User: The surface this antibody Fv covers is a patch of strands and loops on an integrase arm-type DNA-binding domain-containing protein from Enterobacteriaceae. What does the binder meet there?

Target: MAVLTPPLSASEVQKAKPAAKDYELFDGQGLTLFVRTTGKKIWRFRYKRPGSTTRTTITLGYYPVMSLASARTLHAEKLALLVQGG

Starting design: VH: QVQLVESGGGLVQPGRSLRLSCAASGFTFSDYWMHWVRQVPGKGLEWVSGINYDGSSTVYADFVKGRFTIARDNAKNSLFLQMNSLRAEDTALYYCAKFIYYTGNSYYYSVVWGQGTTVTVSS VL: AIQMTQSPSSLSASVGDRVTITCRTSQTEYPEINWYQQKPGKAPKLLIYDNTFLASGVPSRFSGSGYGTDFTLTISSLQPEDFATYFCQQQENGRSAFGQGTKVEIK

Predicted structure:
């Protein structure tokens, strides 16, 4: 049973403020916004490779050059490749 | 205009204390981490301490070893460094600094350094 | 703790020379390397931020590059005003560290 986290809004992404430490906000299916203490915001995809017990994290791009919509598009492409074995 | 002005430096004997102050103006002081950096003339920059925007997190270089305390008063746009148990090797020019910071759609505010305040620790 | 190793400690160059300065960081995830120029009696001035981006008002002869843990500041054609000391900086979790500095002197 998965715990559902609401998807991010564009406003939440824009308004996310740096905290005392780096933290993540979750958009679902392993797509996260990594918020650095410097205020830098990084789109990441966390997933398990087929046949692996460990999670892998890859960088998709950097906000605001990569918007929430663009991050979701790239995330969907990466997720589709994972389903296809690759 | 954006400005940081340090004060409180001086000549003190080893083992004594000194409190540095930094007055900020021209930007929203409470939005940013603030830092102290020191430099022996003709030598490199050495980061001393940092404090987050609301003061809830403080970080220190290892050499500080509990001797210094960073603090801020956002209502007065002020940063402080309480320096206790001073040693000769603490002799330096002390800068107040705001480092690079990324805002959502853009960041406009670049790095800001003050002019520094001199601390001399000698007998 | 962040450890920064900068080289060389000094170099001599002539106006028009291409100058490279390197900085190695102990941090391997998402390094955000900034480069500063400092002239005697002055506070450091930001040149490059976030590895490769030119700060406002900085001439395009300055550039930053890097991969992994190794980062480089390049001055493509040294000018008389570029004789100074240069520092790399990294920030992480509110902490910061500076390289030891590179003094660029006139030959």
């Amino acid at each position: 049973m998965a715990v559902l986290t609401p998807p991010l809004s564009a406003s939440e992404v824009q308004k996310a403020k740096p905290a005392a430490k780096d933290y993540e906000l979750f958009d679902g299916q392993g797509l996260t916004l990594f918020v650095r203490t410097t205020g830098k915001k990084i789109w990441r995809f966390r997933y398990k490779r087929p046949g692996s017990t460990t999670r892998t994290t890859i960088t998709l791009g950097y906000y605001p050059v990569m918007s929430l919509a663009s991050a979701r598009t790239l995330h969907a492409e990466k997720l589709a490749l994972l389903v296809q074995g690759g | 205009q954006v400005q940081l002005v340090e004060s409180g430096g001086g000549l003190v004997q080893p083992g004594r204390s000194l409190r540095l102050s930094c007055a900020a103006s021209g930007f929203t002081f409470s939005d940013y981490w603030m830092h102290w950096v020191r430099q022996v003339p003709g030598k490199g920059l050495e980061w001393v301490s940092g404090i987050n925007y609301d003061g809830s997190s403080t970080v220190y270089a290892d050499f500080v070893k509990g001797r210094f305390t960073i603090a801020r008063d956002n209502a007065k746009n002020s940063l402080f460094l309480q320096m206790n148990s001073l040693r000769a090797e603490d002799t330096a020019l002390y800068y107040c600094a705001k480092f690079i910071y990324y805002t959502g759609n853009s960041y406009y505010y670049s790095v800001v350094w003050g002019q520094g305040t001199t601390v001399t620790v000698s007998s | 703790a962040i450890q920064m190793t900068q080289s060389p400690s000094s170099l001599s160059a002539s106006v028009g020379d291409r100058v490279t300065i390197t900085c190695r960081t102990s941090q391997t995830e998402y390094p955000e390397i900034n480069w500063y120029q400092q002239k005697p009696g002055k506070a450091p001035k930001l040149l490059i931020y976030d590895n490769t981006f030119l700060a406002s008002g900085v001439p395009s002869r300055f550039s930053g590059s890097g991969y992994g843990t190794d980062f480089t500041l390049t001055i493509s054609s040294l000018q008389p005003e570029d004789f100074a000391t240069y520092f790399c900086q990294q920030q992480e979790n509110g902490r910061s560290a500076f390289g030891q500095g590179t003094k660029v002197e006139i030959k």

Model: The target's strands present basic R36, K40 and R44, along with I42 and T59. Its loops supply T37, T38 and the stretch from P18 to D22. Binder residues are marked HC for heavy chain or LC for light chain, numbered sequentially along each; unmarked residues are the target's. Every structure and outcome here is computed, and nothing is measured.

User: Could HC N52I, HC Y53V, HC S57A and LC E32Y together cost the binder some of its grip?

Model: Yes, the predicted grip loosens greatly. In the starting design, HC N52 grazes A20, HC S57 rests against it, and HC Y53 covers P18 and A19, hydrogen-bonding to the P18 backbone. LC E32 forms a salt bridge with R36 and a hydrogen bond with T38. The variant has no reliable pose, and no single replacement can be blamed.

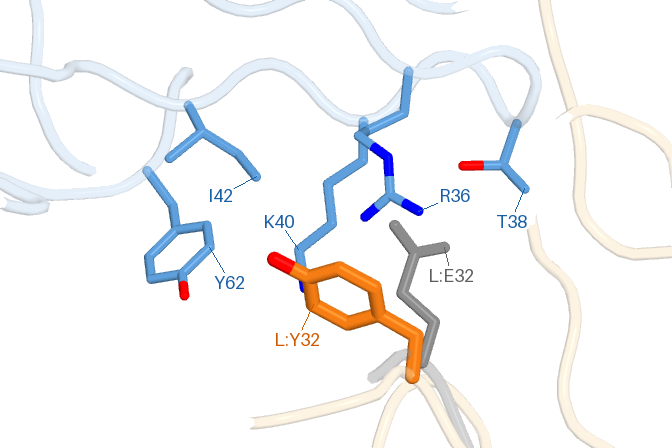
LC E32Y, laid onto the earlier pose near target R36, T38 and K40, with the old side chain gray, the new one orange and target residues blue. Only one of the repeated predictions is pictured each time, with dashes for its possible hydrogen bonds; some don't hold up in repeat predictions, and the text doesn't count them.

User: Were the binder to carry HC T103G, how would it fare against the running best?

Model: Likely on par, by the prediction. This CDR-H3 threonine has no stable target contact, and glycine only brushes T38 and G39, so the side chain seems dispensable. The starting design remains the running best.

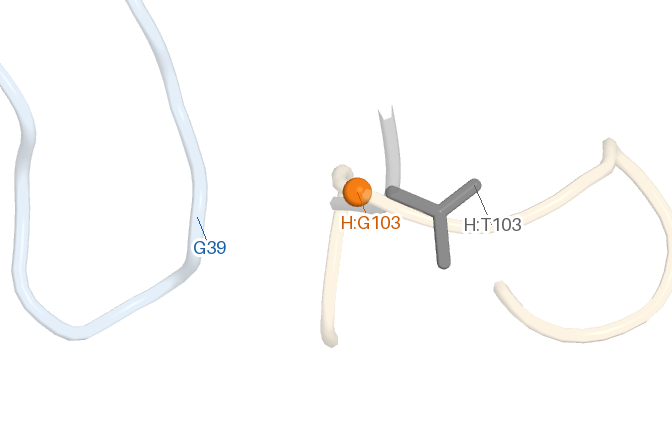
HC T103G beside target G39.

User: Summarise the binding consequence of HC N105L.

Model: Reduced predicted binding. The asparagine, also in CDR-H3, only skims P64, and with hydrophobic leucine the complex cannot be placed reliably. So faint a contact does not explain the loss.

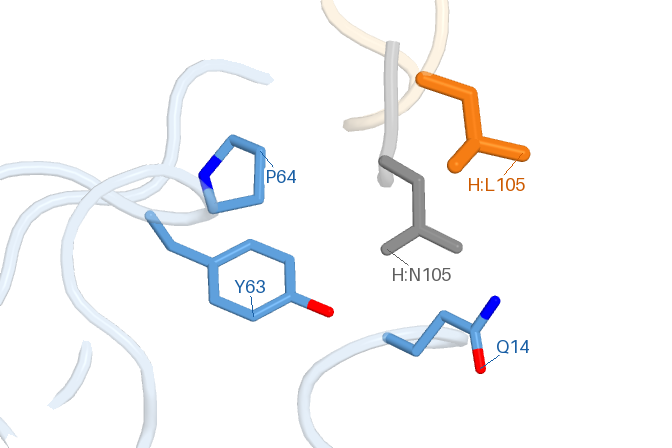
HC N105L near target Q14, Y63 and P64.

User: I need a binder at least as good as the running best. Does LC E92D clear that bar?

Model: No, it is predicted to fall short. The CDR-L3 glutamate lies at the fringe of R36 and T37. Aspartate keeps the charge on a shorter side chain, but yields no dependable pose here, leaving the cause unclear.

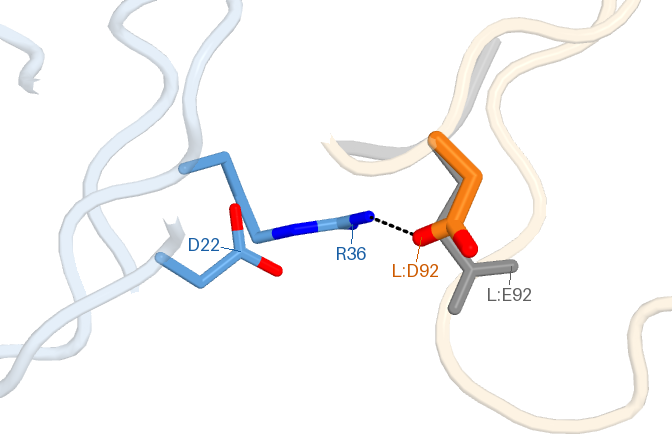
LC E92D near target D22 and R36.

User: True or false: LC Y30N would outperform the running best.

Model: False, it is predicted to underperform. This CDR-L1 tyrosine lies against F34, I42, R44 and T59 and hydrogen-bonds to T59, while its backbone bonds to R36. The variant's pose is uncertain. A small, neutral amide probably gives up the ring's packing without enough in return.

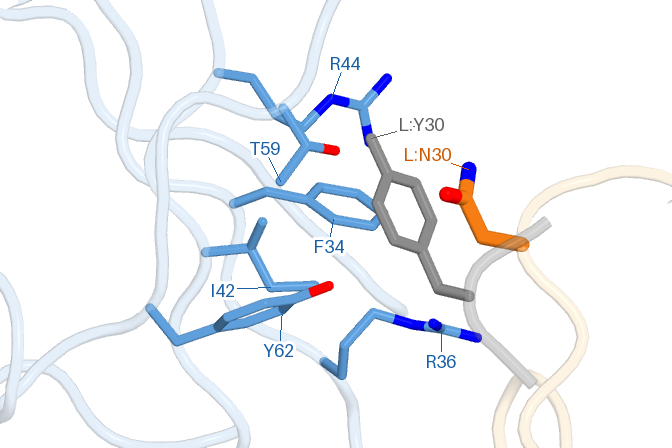
LC Y30N among target F34, R36, I42, R44, T59 and Y62.

User: Does combining HC Y101W, HC Y102N, LC E32A and LC Q91T cost us anything in binding?

Model: Yes, much of the predicted binding is lost. All the original residues touch T38. HC Y101 also meets P18, HC Y102 pairs backbone to backbone with T38 and lies along G39 and K40, and LC E32 bridges to R36. No trustworthy pose remains. Disturbing so much around T38 may be the cause, though the individual effects cannot be separated.

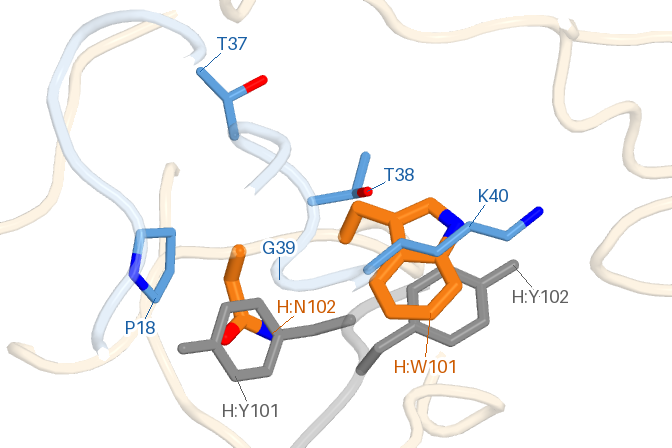
HC Y101W and HC Y102N, laid onto the earlier pose near target P18, T38, G39 and K40.

User: Could HC Y102W, HC N105F, LC Y30T and LC N93Y together cost the binder some grip?

Model: Yes, the modelled grip loosens sharply. The step alters HC Y102 along T38 to K40, HC N105 near P64, and LC Y30 against I42 and R44. It also removes the LC N93 amide that hydrogen-bonds to the D22 backbone. Without a credible pose, the damage cannot be assigned to any one of them.

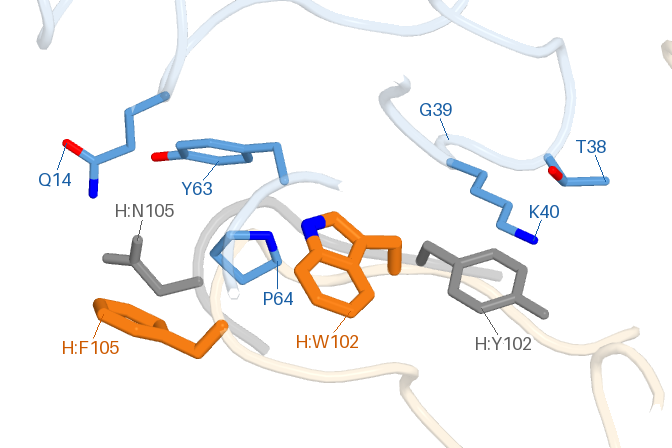
HC Y102W and HC N105F, laid onto the earlier pose near target T38, K40 and P64.

User: How would a binder carrying HC S57D fare relative to the running best?

Model: Likely far worse, by the prediction. The small CDR-H2 serine sits against A20, and the aspartate variant finds no settled pose. A carboxylate is costly to strip of water, and alanine's methyl group offers no compensating charge, which may explain the drop.

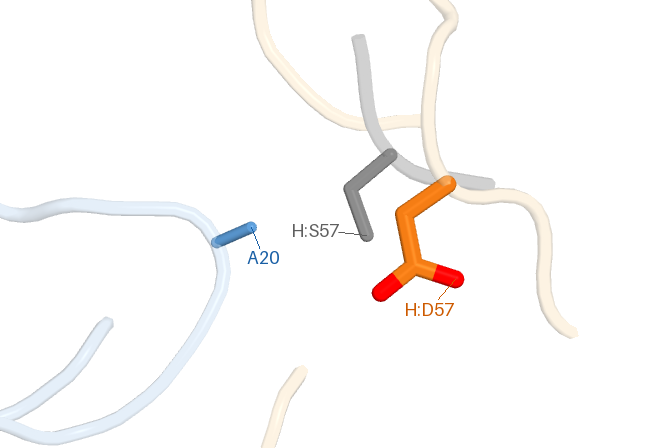
HC S57D beside target A20.

User: Summarise what LC G94M does to binding.

Model: Greatly reduced binding is predicted. This CDR-L3 glycine hydrogen-bonds to T37 through its backbone, and methionine leaves the pose unresolved. Where the main chain comes so close to the target, there is probably little room for a long side chain.

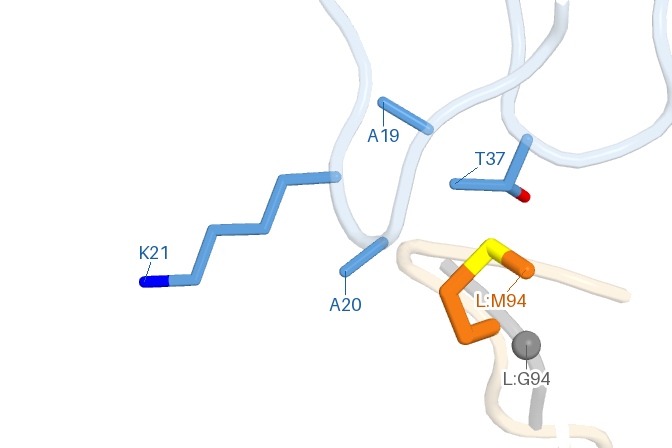
LC G94M near target A19, A20, K21 and T37.

User: I need to at least match the running best. Does LC E32D manage that?

Model: No, it falls far short in the prediction. The CDR-L1 glutamate bridges to R36, hydrogen-bonds to T38 and leans against K40. Aspartate gives no convincing pose despite having the same charge, which suggests that the extra methylene is needed to reach these partners.

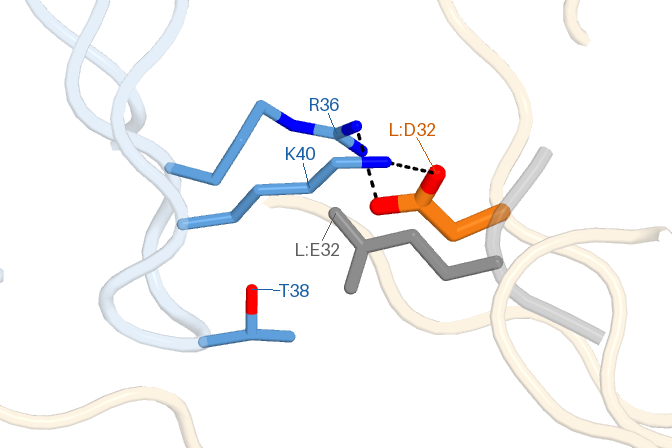
LC E32D facing target R36, T38 and K40.

User: True or false: LC F53N would outperform the running best.

Model: True, it is predicted to outperform it. Neither phenylalanine nor asparagine at this CDR-L2 position keeps a steady contact with the target, so the contacts do not explain the gain. LC F53N is carried forward in the new running best.

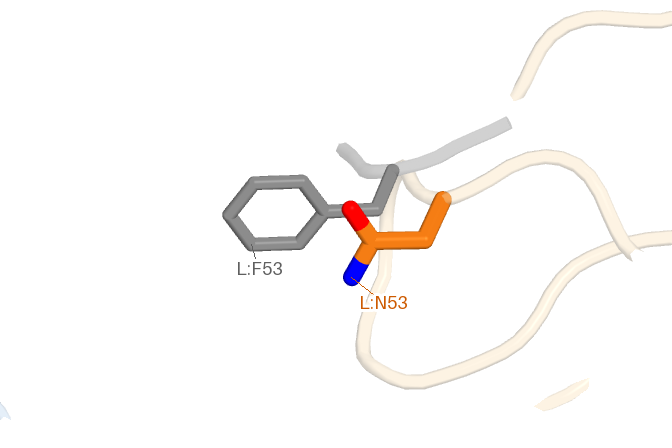
LC F53N, with no target residue close enough to be drawn.

User: Does HC S106Y cost us anything?

Model: Yes, some predicted binding is lost. The CDR-H3 serine makes no lasting target contact, and tyrosine merely grazes P64. Elsewhere, LC E92 loses a salt bridge it makes with R36 in the running best, though it also escapes the like charge of D22. The bulky ring may shift the fit while adding little itself.

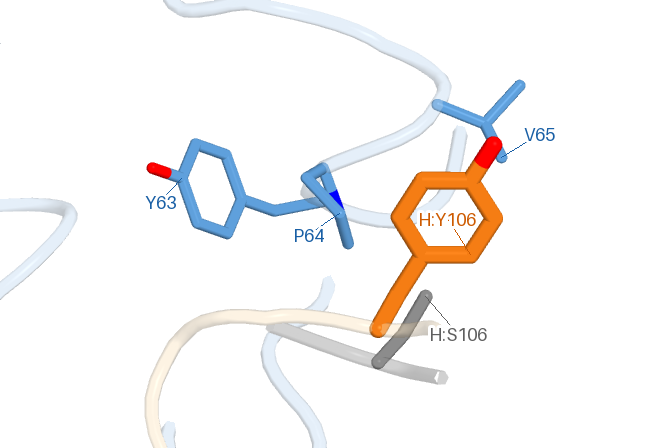
HC S106Y near target Y63, P64 and V65.

User: Could HC N52F cost the binder some of its grip?

Model: No, the predicted grip tightens. Where the CDR-H2 asparagine hardly reaches A20, phenylalanine settles against both A19 and A20. Their methyl groups plausibly suit a broad nonpolar ring better than an amide. HC N52F joins the running best.

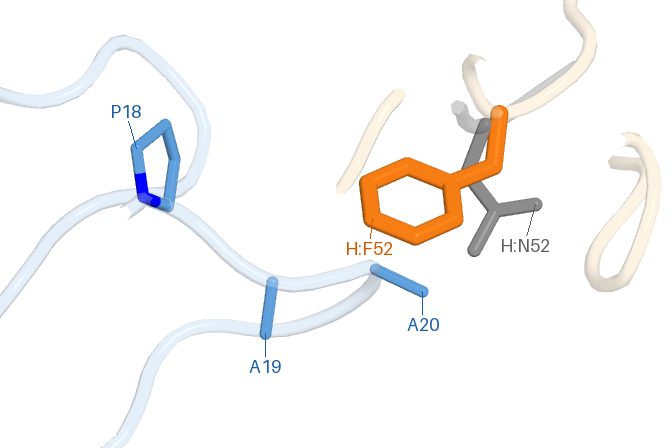
HC N52F beside target P18, A19 and A20.

User: Were the binder to carry LC D50Y, how would it fare?

Model: Far worse than the running best, the prediction says. The CDR-L2 aspartate forms a salt bridge with K40. Tyrosine still touches K40 and gains packing and a hydrogen bond with T38, but cannot pair charges. HC Y102 also loses its packing against T38, and LC E32 against K40. The ring seems to displace useful neighbours as well as costing the salt bridge.

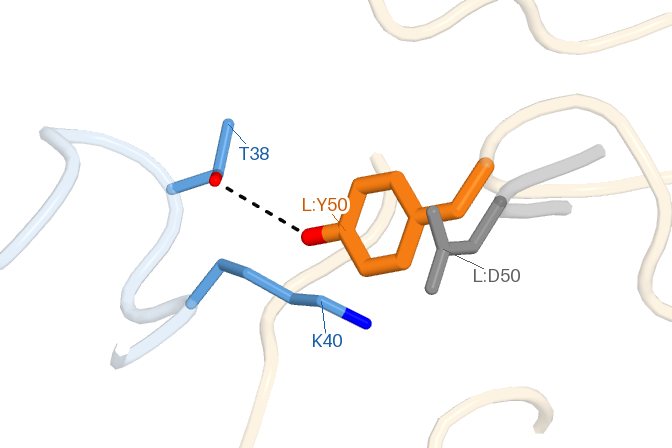
LC D50Y beside target T38 and K40.

User: Summarise the binding consequence of LC Y30D.

Model: Enhanced predicted binding. Aspartate gives up the tyrosine's contact with F34 but keeps I42, the hydrogen bond to T59 and the backbone bond to R36. It adds a salt bridge with R44 and a hydrogen bond to Y62. Elsewhere, HC W33 gains contact with T37, HC Y101 with T38, and the LC E29 backbone bonds to R36. Since similarly sized asparagine fares worse than tyrosine in an earlier design, the charge is the likely advantage. LC Y30D is carried forward.

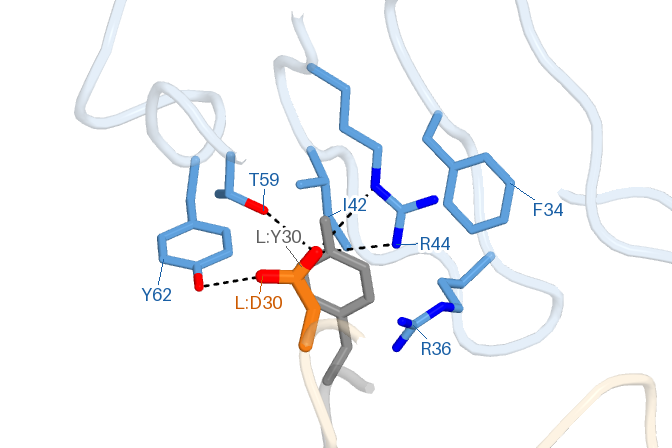
LC Y30D among target F34, R36, I42, R44, T59 and Y62.

User: Does LC G94Y clear the bar of being at least as good as the running best?

Model: No, it is predicted to fall far below it. Tyrosine presses against T37, but the glycine's backbone hydrogen bond to that residue disappears. So do the contacts of HC W33 with T37, LC E29 with R36, and the packing of LC D30 against T59. A salt bridge gained between LC E92 and R36 does not compensate. As with methionine, crowding is the probable cause.

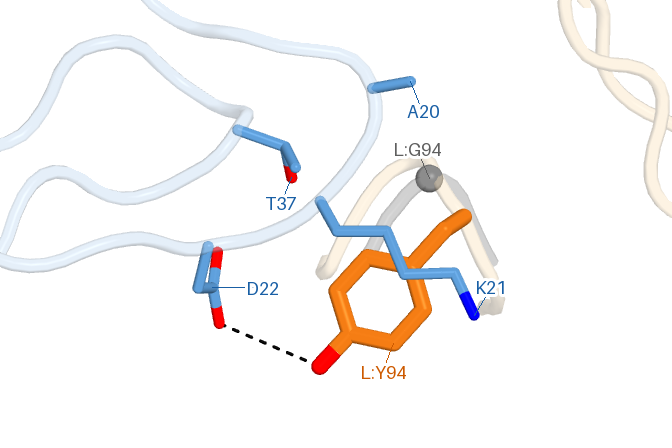
LC G94Y near target A20, K21, D22 and T37.

User: True or false: LC G94A would outperform the running best.

Model: False, the two are predicted to roughly tie. Alanine keeps the backbone hydrogen bond to T37 and adds packing there, while LC N93 loses its own backbone bond to T37 and LC E92 nears the like charge of D22. A methyl group apparently fits, with no net benefit. Glycine stays.

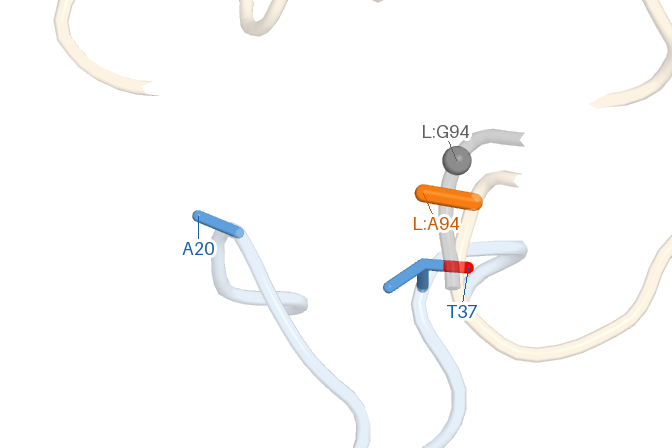
LC G94A near target A20 and T37.

User: Do LC E29Q, LC N51V, LC T52S and LC E92D together cost us anything?

Model: No, they gain predicted binding and are all carried forward. LC Q29 lies against R44, giving up the glutamate's salt bridge there and its backbone bond to R36. LC D92 forms a salt bridge with R36, albeit near the like charge of D22, where the glutamate only brushes T37. LC E32 gains packing against R36. LC positions 51 and 52 have no stable target contact before or after. No single replacement earns the credit, and LC E92D alone is unfavorable in the starting design, so its effect may depend on its surroundings.

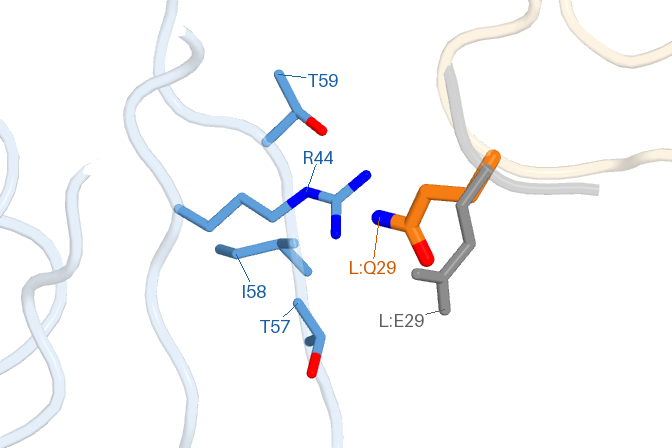
LC E29Q near target R44, T57, I58 and T59.

User: Which design is best overall?

Model: The one combining HC N52F with LC E29Q, LC Y30D, LC N51V, LC T52S, LC F53N and LC E92D. It is predicted to bind far better than the start, with a confidently modelled interface.

Final design: VH: QVQLVESGGGLVQPGRSLRLSCAASGFTFSDYWMHWVRQVPGKGLEWVSGIFYDGSSTVYADFVKGRFTIARDNAKNSLFLQMNSLRAEDTALYYCAKFIYYTGNSYYYSVVWGQGTTVTVSS VL: AIQMTQSPSSLSASVGDRVTITCRTSQTQDPEINWYQQKPGKAPKLLIYDVSNLASGVPSRFSGSGYGTDFTLTISSLQPEDFATYFCQQQDNGRSAFGQGTKVEIK

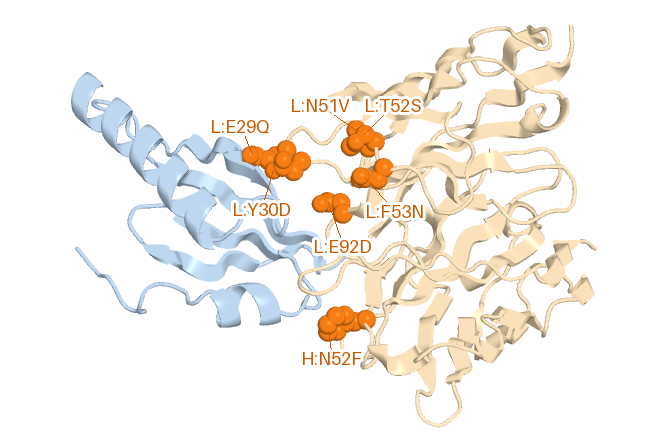
The whole final complex, with the target pale blue, the binder pale orange and side chains that differ from the start as orange spheres.

User: So what does this target want from a binder?

Model: The predictions favor well-placed acids against its basic strands: aspartate at LC 30 for R44, full-length glutamate at LC 32 for R36, and aspartate at LC 50 for K40. LC D92 also pairs with R36, though its benefit is not isolated.

They favor aromatic packing against the loops, with HC F52 over A19 and A20. The best design also keeps HC W33 against A20 and T37, HC Y101 against P18 and T38, and HC Y102 along T38 to K40, although none is tested alone. Backbone hydrogen bonds tie HC Y102 to T38, and LC N93 and LC G94 to T37, with LC 94 best left as glycine or alanine. Away from the interface, asparagine is preferred to phenylalanine at LC 53, for reasons unknown.

The predictions argue against bulk at LC 94, shortening LC E32, trading the LC D50 charge for a ring, a neutral amide at LC 30, an acid at HC 57 beside A20, and leucine at HC 105 or tyrosine at HC 106 near P64.